Researcher: The target is a fumarate and nitrate reduction regulatory protein from Bacteroidota, possibly just one domain of it.
Target sequence: MAFDHVENADCAHCAKRFTNVFCNAQYDIMEEVNTEKICSSYKKGELIFKEGSRPHGVYCVNYGKIKLSKMGDDGKEQIIRLVKAGDPLGYRALLSGDGYSSSAMAIEDSGVCFIPKELFLGILQKDSILSLEMMKLLSDD
Starting minibinder, 85 residues: SLVSKLKKYLDEKFDYFTLLPRILSDRKLVVYIVYDDEKGNTKLLKVEIIAKKDGEFDVSYDEKNKDKISKKIIEEIKKFLKEQQ

Predicted complex (target, then binder):
Amino acid sequence: MAFDHVENADCAHCAKRFTNVFCNAQYDIMEEVNTEKICSSYKKGELIFKEGSRPHGVYCVNYGKIKLSKMGDDGKEQIIRLVKAGDPLGYRALLSGDGYSSSAMAIEDSGVCFIPKELFLGILQKDSILSLEMMKLLSDD
Amino acid sequence: SLVSKLKKYLDEKFDYFTLLPRILSDRKLVVYIVYDDEKGNTKLLKVEIIAKKDGEFDVSYDEKNKDKISKKIIEEIKKFLKEQQ
Repeated sequence: MAFDHVENADCAHCAKRFTNVFCNAQYDIMEEVNTEKICSSYKKGELIFKEGSRPHGVYCVNYGKIKLSKMGDDGKEQIIRLVKAGDPLGYRALLSGDGYSSSAMAIEDSGVCFIPKELFLGILQKDSILSLEMMKLLSDD
Repeated sequence: SLVSKLKKYLDEKFDYFTLLPRILSDRKLVVYIVYDDEKGNTKLLKVEIIAKKDGEFDVSYDEKNKDKISKKIIEEIKKFLKEQQ
């Protein structure tokens, strides 16, 4: 087998914190996300994004579990946070305009959907409830 | 895995891209690459990779992208796959 086939990620579990907002948001916003998202499957140990890389969008964890980690000054990995289904991933760097401050790696088989930058920012402009949820996520970190 | 190796290979060659792999079957891989062209415009490149029984790979891509960055990405993907045979 040339590629290890894994069932494609489903947006139904994508960013459950967003899903609570999206479930109450207009149908057009949910339809646009489903049309433009790109969902990928990751095996345990596979990298979603690397520390220092430039973000082009935000990720929604559909299923599985992701660790965020960064390399310390001493060369040792430091685990920053665990990210699970329903949580967004990579939004901080996208909003700040900086490169990723940590690497994201699947610690079990995971499905993760990518939302392009312009779509995400446009949704935030259209949906003040989602914008408030993003502010809460940033303040809780 | 081959996807993980490809990602590492491209990460060493390019600084400003996002690779989004989608495995469609045991023989078909689609990679979406979000990158910035030489003018700073964000672009999307879709590359289809089909594994053949003889261990070779067929590579096809959307030719809408005319910029130098997309051409180099395609060249490096083909080079990587040839080294995997």
Where does the binder sit?

Modeller: It lies against the target's strands around Ile38, Ser40 and Phe114, reaching the N-terminal loop at Phe3 and the loop carrying Arg54 and His56. All structures and effects on binding here are computed predictions, not measurements.

Researcher: What does changing the binder's serine 4 to alanine do?

Modeller: It is predicted to be tolerated, with no real change, so the parent, our best design so far, stays. Ser4, in the first helix, hydrogen-bonds to the target's Glu46. Alanine lacks the hydroxyl and makes no steady contact, which suggests that bond contributes little.

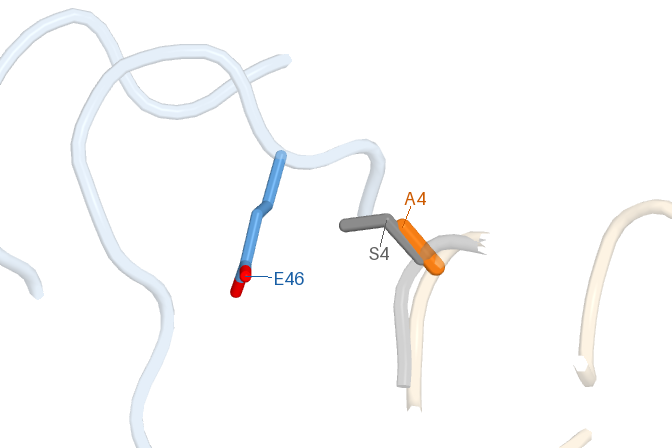
Serine 4 to alanine near Glu46, with the old side chain gray, the new one orange and target residues blue. Here and below, any dashes link polar atoms that lie close in one sampled model; some don't hold up in repeat predictions, and the text doesn't count them.

Researcher: And leucine 20 to phenylalanine?

Modeller: That is a large predicted loss, and it is dropped. Leu20, on the first strand, rests against the target's Ile38 and Phe114. The variant has no reliable placement on the target, so I can only infer that a rigid ring fits this hydrophobic patch poorly.

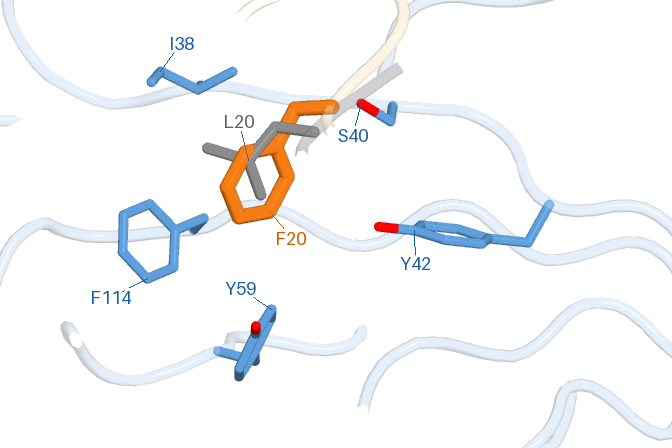
Leucine 20 to phenylalanine, with target Ile38, Tyr59 and Phe114.

Researcher: What about lysine 7 to tryptophan, proline 21 to leucine and valine 34 to asparagine together?

Modeller: The combination is predicted to be severely damaging, and the parent stays. Lys7 only grazes the target's Leu47 and Ile48, but Pro21 forms a backbone hydrogen bond to target Ser40, and Val34, on the second strand, lies against target His56 and Phe114. The variant's position is too uncertain to read contacts from, and no single substitution can be blamed.

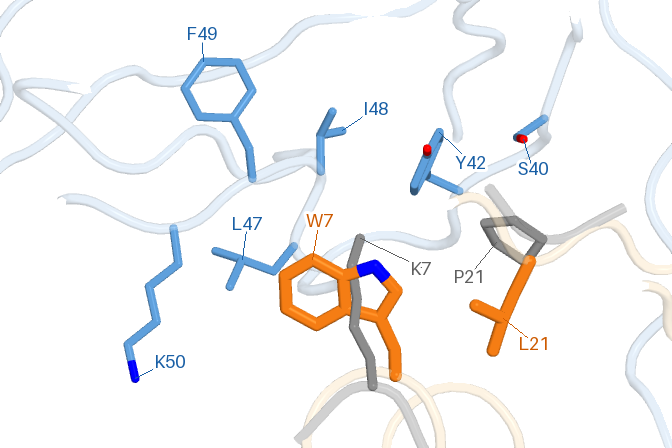
Lysine 7 to tryptophan and proline 21 to leucine, laid onto the parent's pose, near target Ser40, Leu47 and Ile48.

Researcher: How does leucine 29 to isoleucine fare?

Modeller: The prediction is essentially unchanged, so it is not adopted. Leu29, on the second strand, touches the target's Phe3, while isoleucine makes no lasting contact. Other binder residues surround that ring in the parent, which may make this one dispensable.

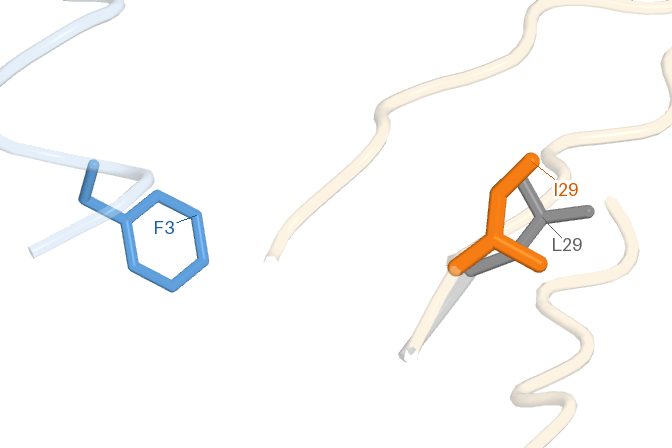
Leucine 29 to isoleucine beside target Phe3.

Researcher: Suppose lysine 7 goes to histidine and threonine 42 to isoleucine.

Modeller: That gives a predicted gain and becomes the parent. Both old residues merely brushed the target. Now His7 rests on its Leu47, and Ile42, on the third strand, on its His56. The binder's Asp36 also gains a hydrogen bond to His56, and its Leu44 meets target Ile38. Closer packing plausibly helps, though the credit belongs to the pair.

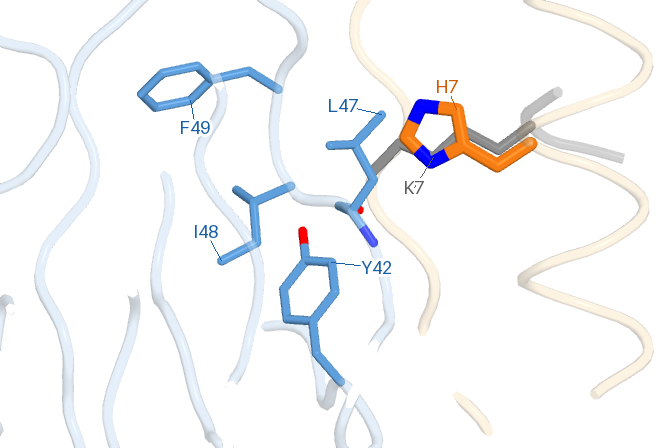
Lysine 7 to histidine, with target Tyr42, Leu47 and Ile48.

Researcher: What happens with tyrosine 16 to aspartate?

Modeller: It is predicted to be advantageous and is carried forward. Tyr16, in a loop, leaned on the target's Arg54. Aspartate keeps that contact and adds a hydrogen bond to the arginine's backbone. The new bond is a likely reason, and a negative charge should suit this positive neighbour, although no salt bridge appears between them.

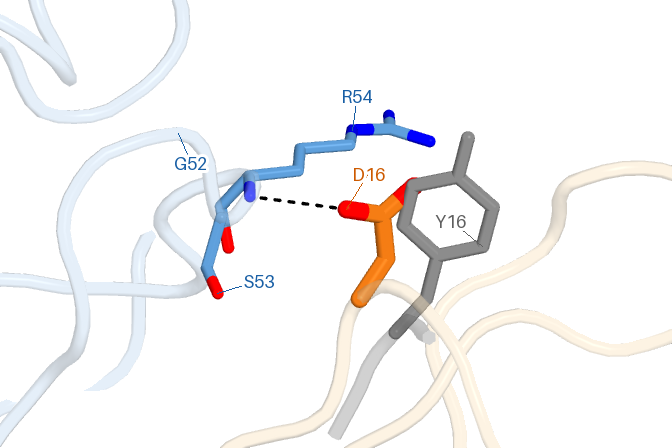
Tyrosine 16 to aspartate beside target Gly52, Ser53 and Arg54.

Researcher: Take threonine 18 to tyrosine, leucine 24 to tryptophan and valine 34 to threonine.

Modeller: The result is a predicted loss, so none is kept. Thr18, on the first strand, hydrogen-bonds to the target's His56 and touches its Phe114. Tyrosine instead spreads across target Phe49, Ser53, Arg54, His56 and Tyr100, bonding to the Arg54 backbone. Thr34 keeps valine's packing and adds a bond to His56, while position 24 has no steady contact either way. The binder's Arg22, however, loses hold of target Cys39. The new contacts may come at the expense of the original fit.

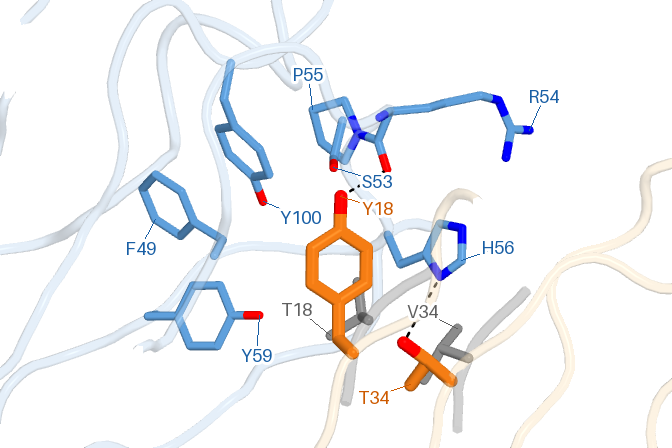
Threonine 18 to tyrosine and valine 34 to threonine, with target Phe49, Arg54, His56 and Tyr100.

Researcher: And leucine 19 to glutamine with leucine 20 to isoleucine?

Modeller: That pair is predicted to be damaging and is set aside. Position 19 only skims the target's Tyr42 in both forms, and Ile20 still reaches its Ile38 and Phe114. The binder's Thr18 gains packing on target His56, but Pro21 stops packing on target Ser40. Isoleucine branches closer to the backbone and might nudge the strand, though the glutamine could also contribute.

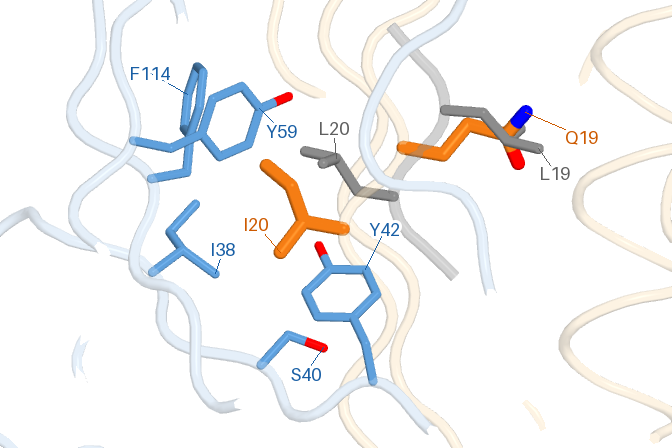
Leucine 20 to isoleucine and leucine 19 to glutamine, near target Ile38, Ser40, Tyr42 and Phe114.

Researcher: What comes of proline 21 to alanine with isoleucine 23 to threonine?

Modeller: A predicted loss, which leaves the parent in place. Ala21 keeps the backbone bond to the target's Ser40 but lacks the proline ring's packing on Ser40 and Tyr42. Thr23 still meets target Phe3, adding contacts with Asp4 and His5 and a bond to the Asp4 backbone. Elsewhere, the binder's His7 leaves target Leu47 and its Arg22 loses the bond to Cys39. The additions apparently do not compensate.

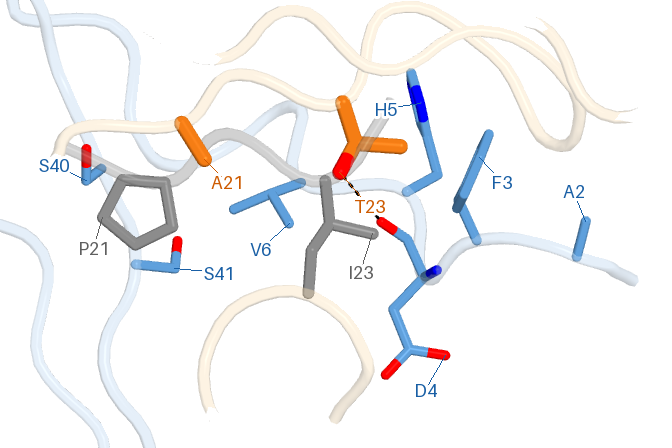
Isoleucine 23 to threonine and proline 21 to alanine, with target Phe3, Asp4, His5 and Ser40.

Researcher: How about threonine 18 to phenylalanine alone?

Modeller: It is predicted to be highly damaging and is discarded. Threonine offered a hydroxyl to the target's His56 and a compact contact with its Phe114, whereas this variant finds no dependable binding position. Together with the tyrosine variant, that suggests a small polar side chain suits this spot better than an aromatic one.

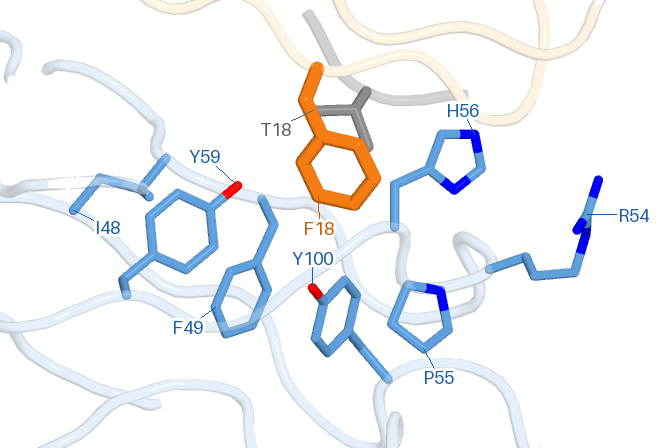
Threonine 18 to phenylalanine, with target Phe49, Arg54, His56 and Tyr100.

Researcher: And arginine 22 to glutamine?

Modeller: This brings a predicted gain and makes a new parent. Arg22, on the first strand, packed against the target's Cys39 and hydrogen-bonded to its backbone. Glutamine keeps only the bond. A shorter, neutral residue may provide it more comfortably, but the contacts do not explain the gain.

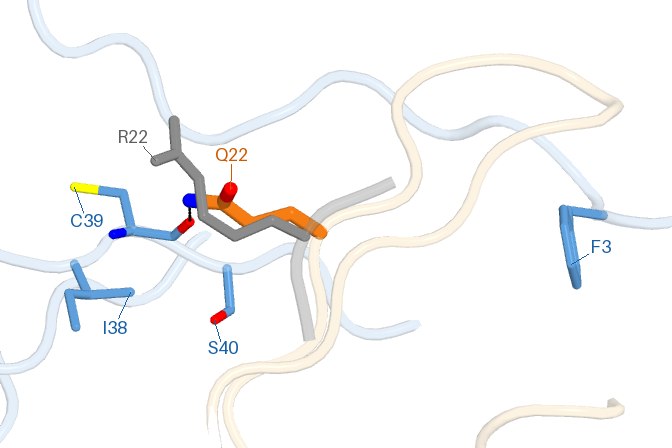
Arginine 22 to glutamine near target Ile38, Cys39 and Ser40.

Researcher: What follows from serine 1 to histidine with leucine 20 to methionine?

Modeller: A large predicted loss, so neither is retained. Ser1 hydrogen-bonded to the target's Glu46, which histidine hardly reaches. Met20 still lies on target Ile38 and Phe114, but the binder's Thr18 loses its contact with Phe114. Either the missing bond or the altered hydrophobic fit could be responsible.

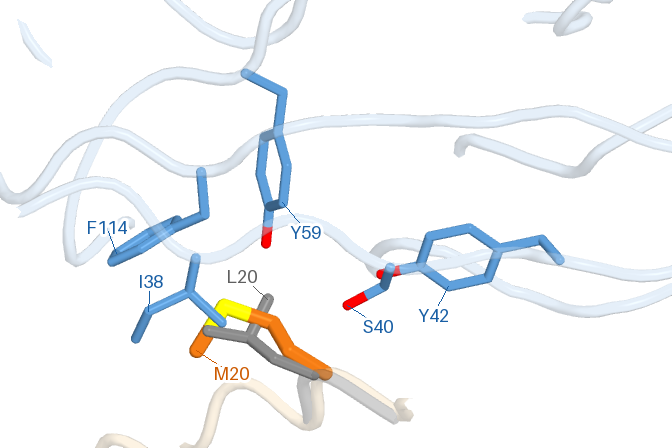
Leucine 20 to methionine, with target Ile38, Tyr59 and Phe114.

Researcher: Consider phenylalanine 17 to isoleucine, leucine 44 to glutamine and glutamate 83 to glutamine.

Modeller: Together they are predicted to be advantageous, and all three enter the parent. Loop position 17 just grazes the target's His56 before and after. Gln44, on the third strand, largely gives up leucine's contact with target Ile38, and position 83, in the second helix, makes no steady contact in either form. The contacts account for none of this gain.

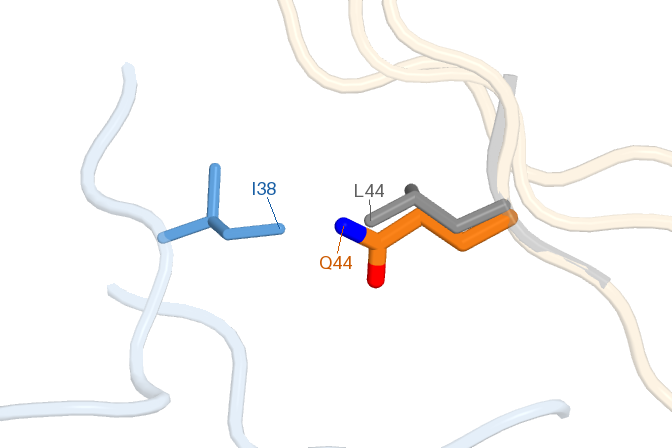
Leucine 44 to glutamine beside target Ile38.

Researcher: What about isoleucine 23 to valine, leucine 24 to glutamine and tyrosine 32 to threonine?

Modeller: The set is predicted to be tolerated, without improvement, so the parent stands. Val23 still packs on the target's Phe3, and Thr32, on the second strand, on its Ile38. Gln24 picks up only a faint contact with target His5. Smaller side chains seem sufficient to preserve the packing here.

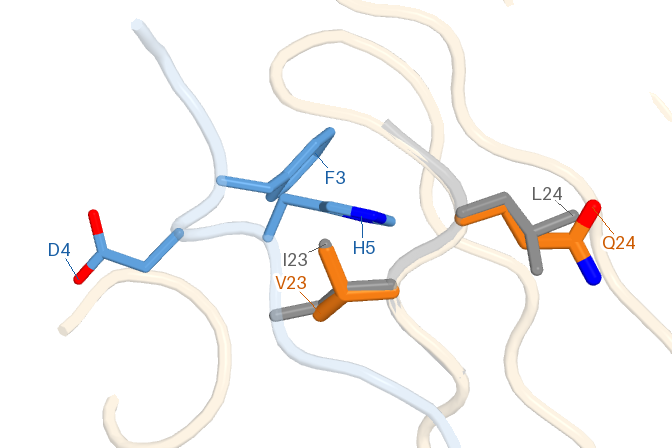
Isoleucine 23 to valine and leucine 24 to glutamine, near target Phe3, Asp4 and His5.

Researcher: And histidine 7 to phenylalanine, leucine 20 to phenylalanine and isoleucine 49 to valine?

Modeller: The predicted loss is large, and the variant is dropped. Phe7 keeps the contact with the target's Leu47, and Phe20 those with its Ile38, Tyr59 and Phe114. Val49 moves closer to target Phe3, and the binder's Asp11 gains a salt bridge to target Lys50. But Thr18 loses both His56 and Phe114 on the target, and Ile23 loses Phe3. Phe20 is the likeliest cause, given its earlier result alone, perhaps by displacing its strand.

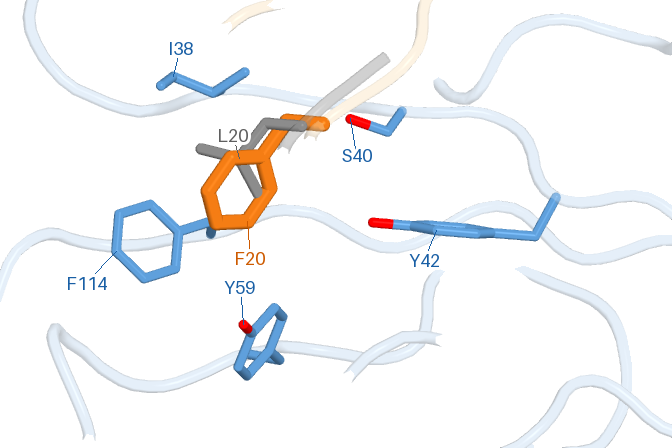
Leucine 20 to phenylalanine among target Ile38, Tyr59 and Phe114.

Researcher: What does serine 4 to alanine do in this parent?

Modeller: Again the predicted effect is neutral, and serine stays. The hydrogen bond to the target's Glu46 shrinks to a marginal contact, while the binder's Ile42 picks up target Lys117. That bond seems optional in both backgrounds.

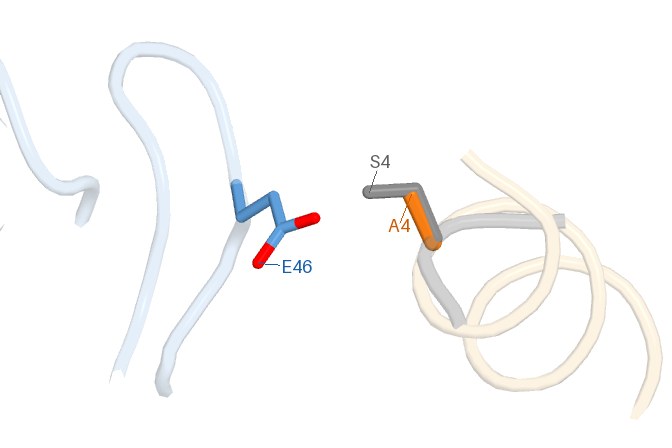
Serine 4 to alanine beside target Glu46.

Researcher: Which design comes out best overall?

Modeller: The one carrying His7, Asp16, Ile17, Gln22, Ile42, Gln44 and Gln83. It is a large predicted gain over the start, with a confidently modelled interface.
Final sequence: SLVSKLHKYLDEKFDDITLLPQILSDRKLVVYIVYDDEKGNIKQLKVEIIAKKDGEFDVSYDEKNKDKISKKIIEEIKKFLKQQQ

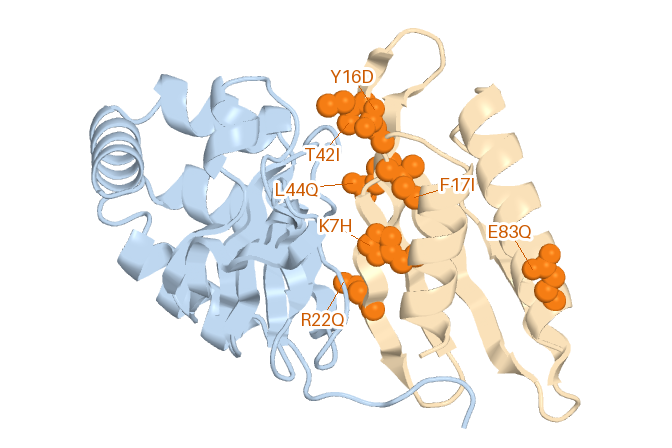
The final complex, with the target pale blue, the binder pale orange and side chains that differ from the start as orange spheres.

Researcher: So what does this target want from a binder?

Modeller: The predictions favor a closely fitted first strand. That means small, polar Thr18 bonding to the target's His56, Leu20 against its Ile38, Tyr59 and Phe114, Pro21 on its Ser40 and Tyr42, and neutral Gln22 bonding to its Cys39 backbone.

Around the target's Arg54 and His56, they favor acidic residues at binder positions 16 and 36, with hydrophobic Val34 and Ile42. His7, which arrived together with Ile42, covers target Leu47. Target Phe3 is surrounded by nonpolar residues, including Leu2, Ile23 and Phe57, while Asp26 pairs with its backbone. There appears to be some freedom at positions 4, 29 and 32, and for valine at 23.

The clearest things to avoid are aromatic rings at binder positions 18 and 20. Every variant replacing Leu20 or Pro21 is a predicted loss, although most carry other substitutions too. Extra contacts are no guarantee of a predicted gain when existing ones along that strand are given up.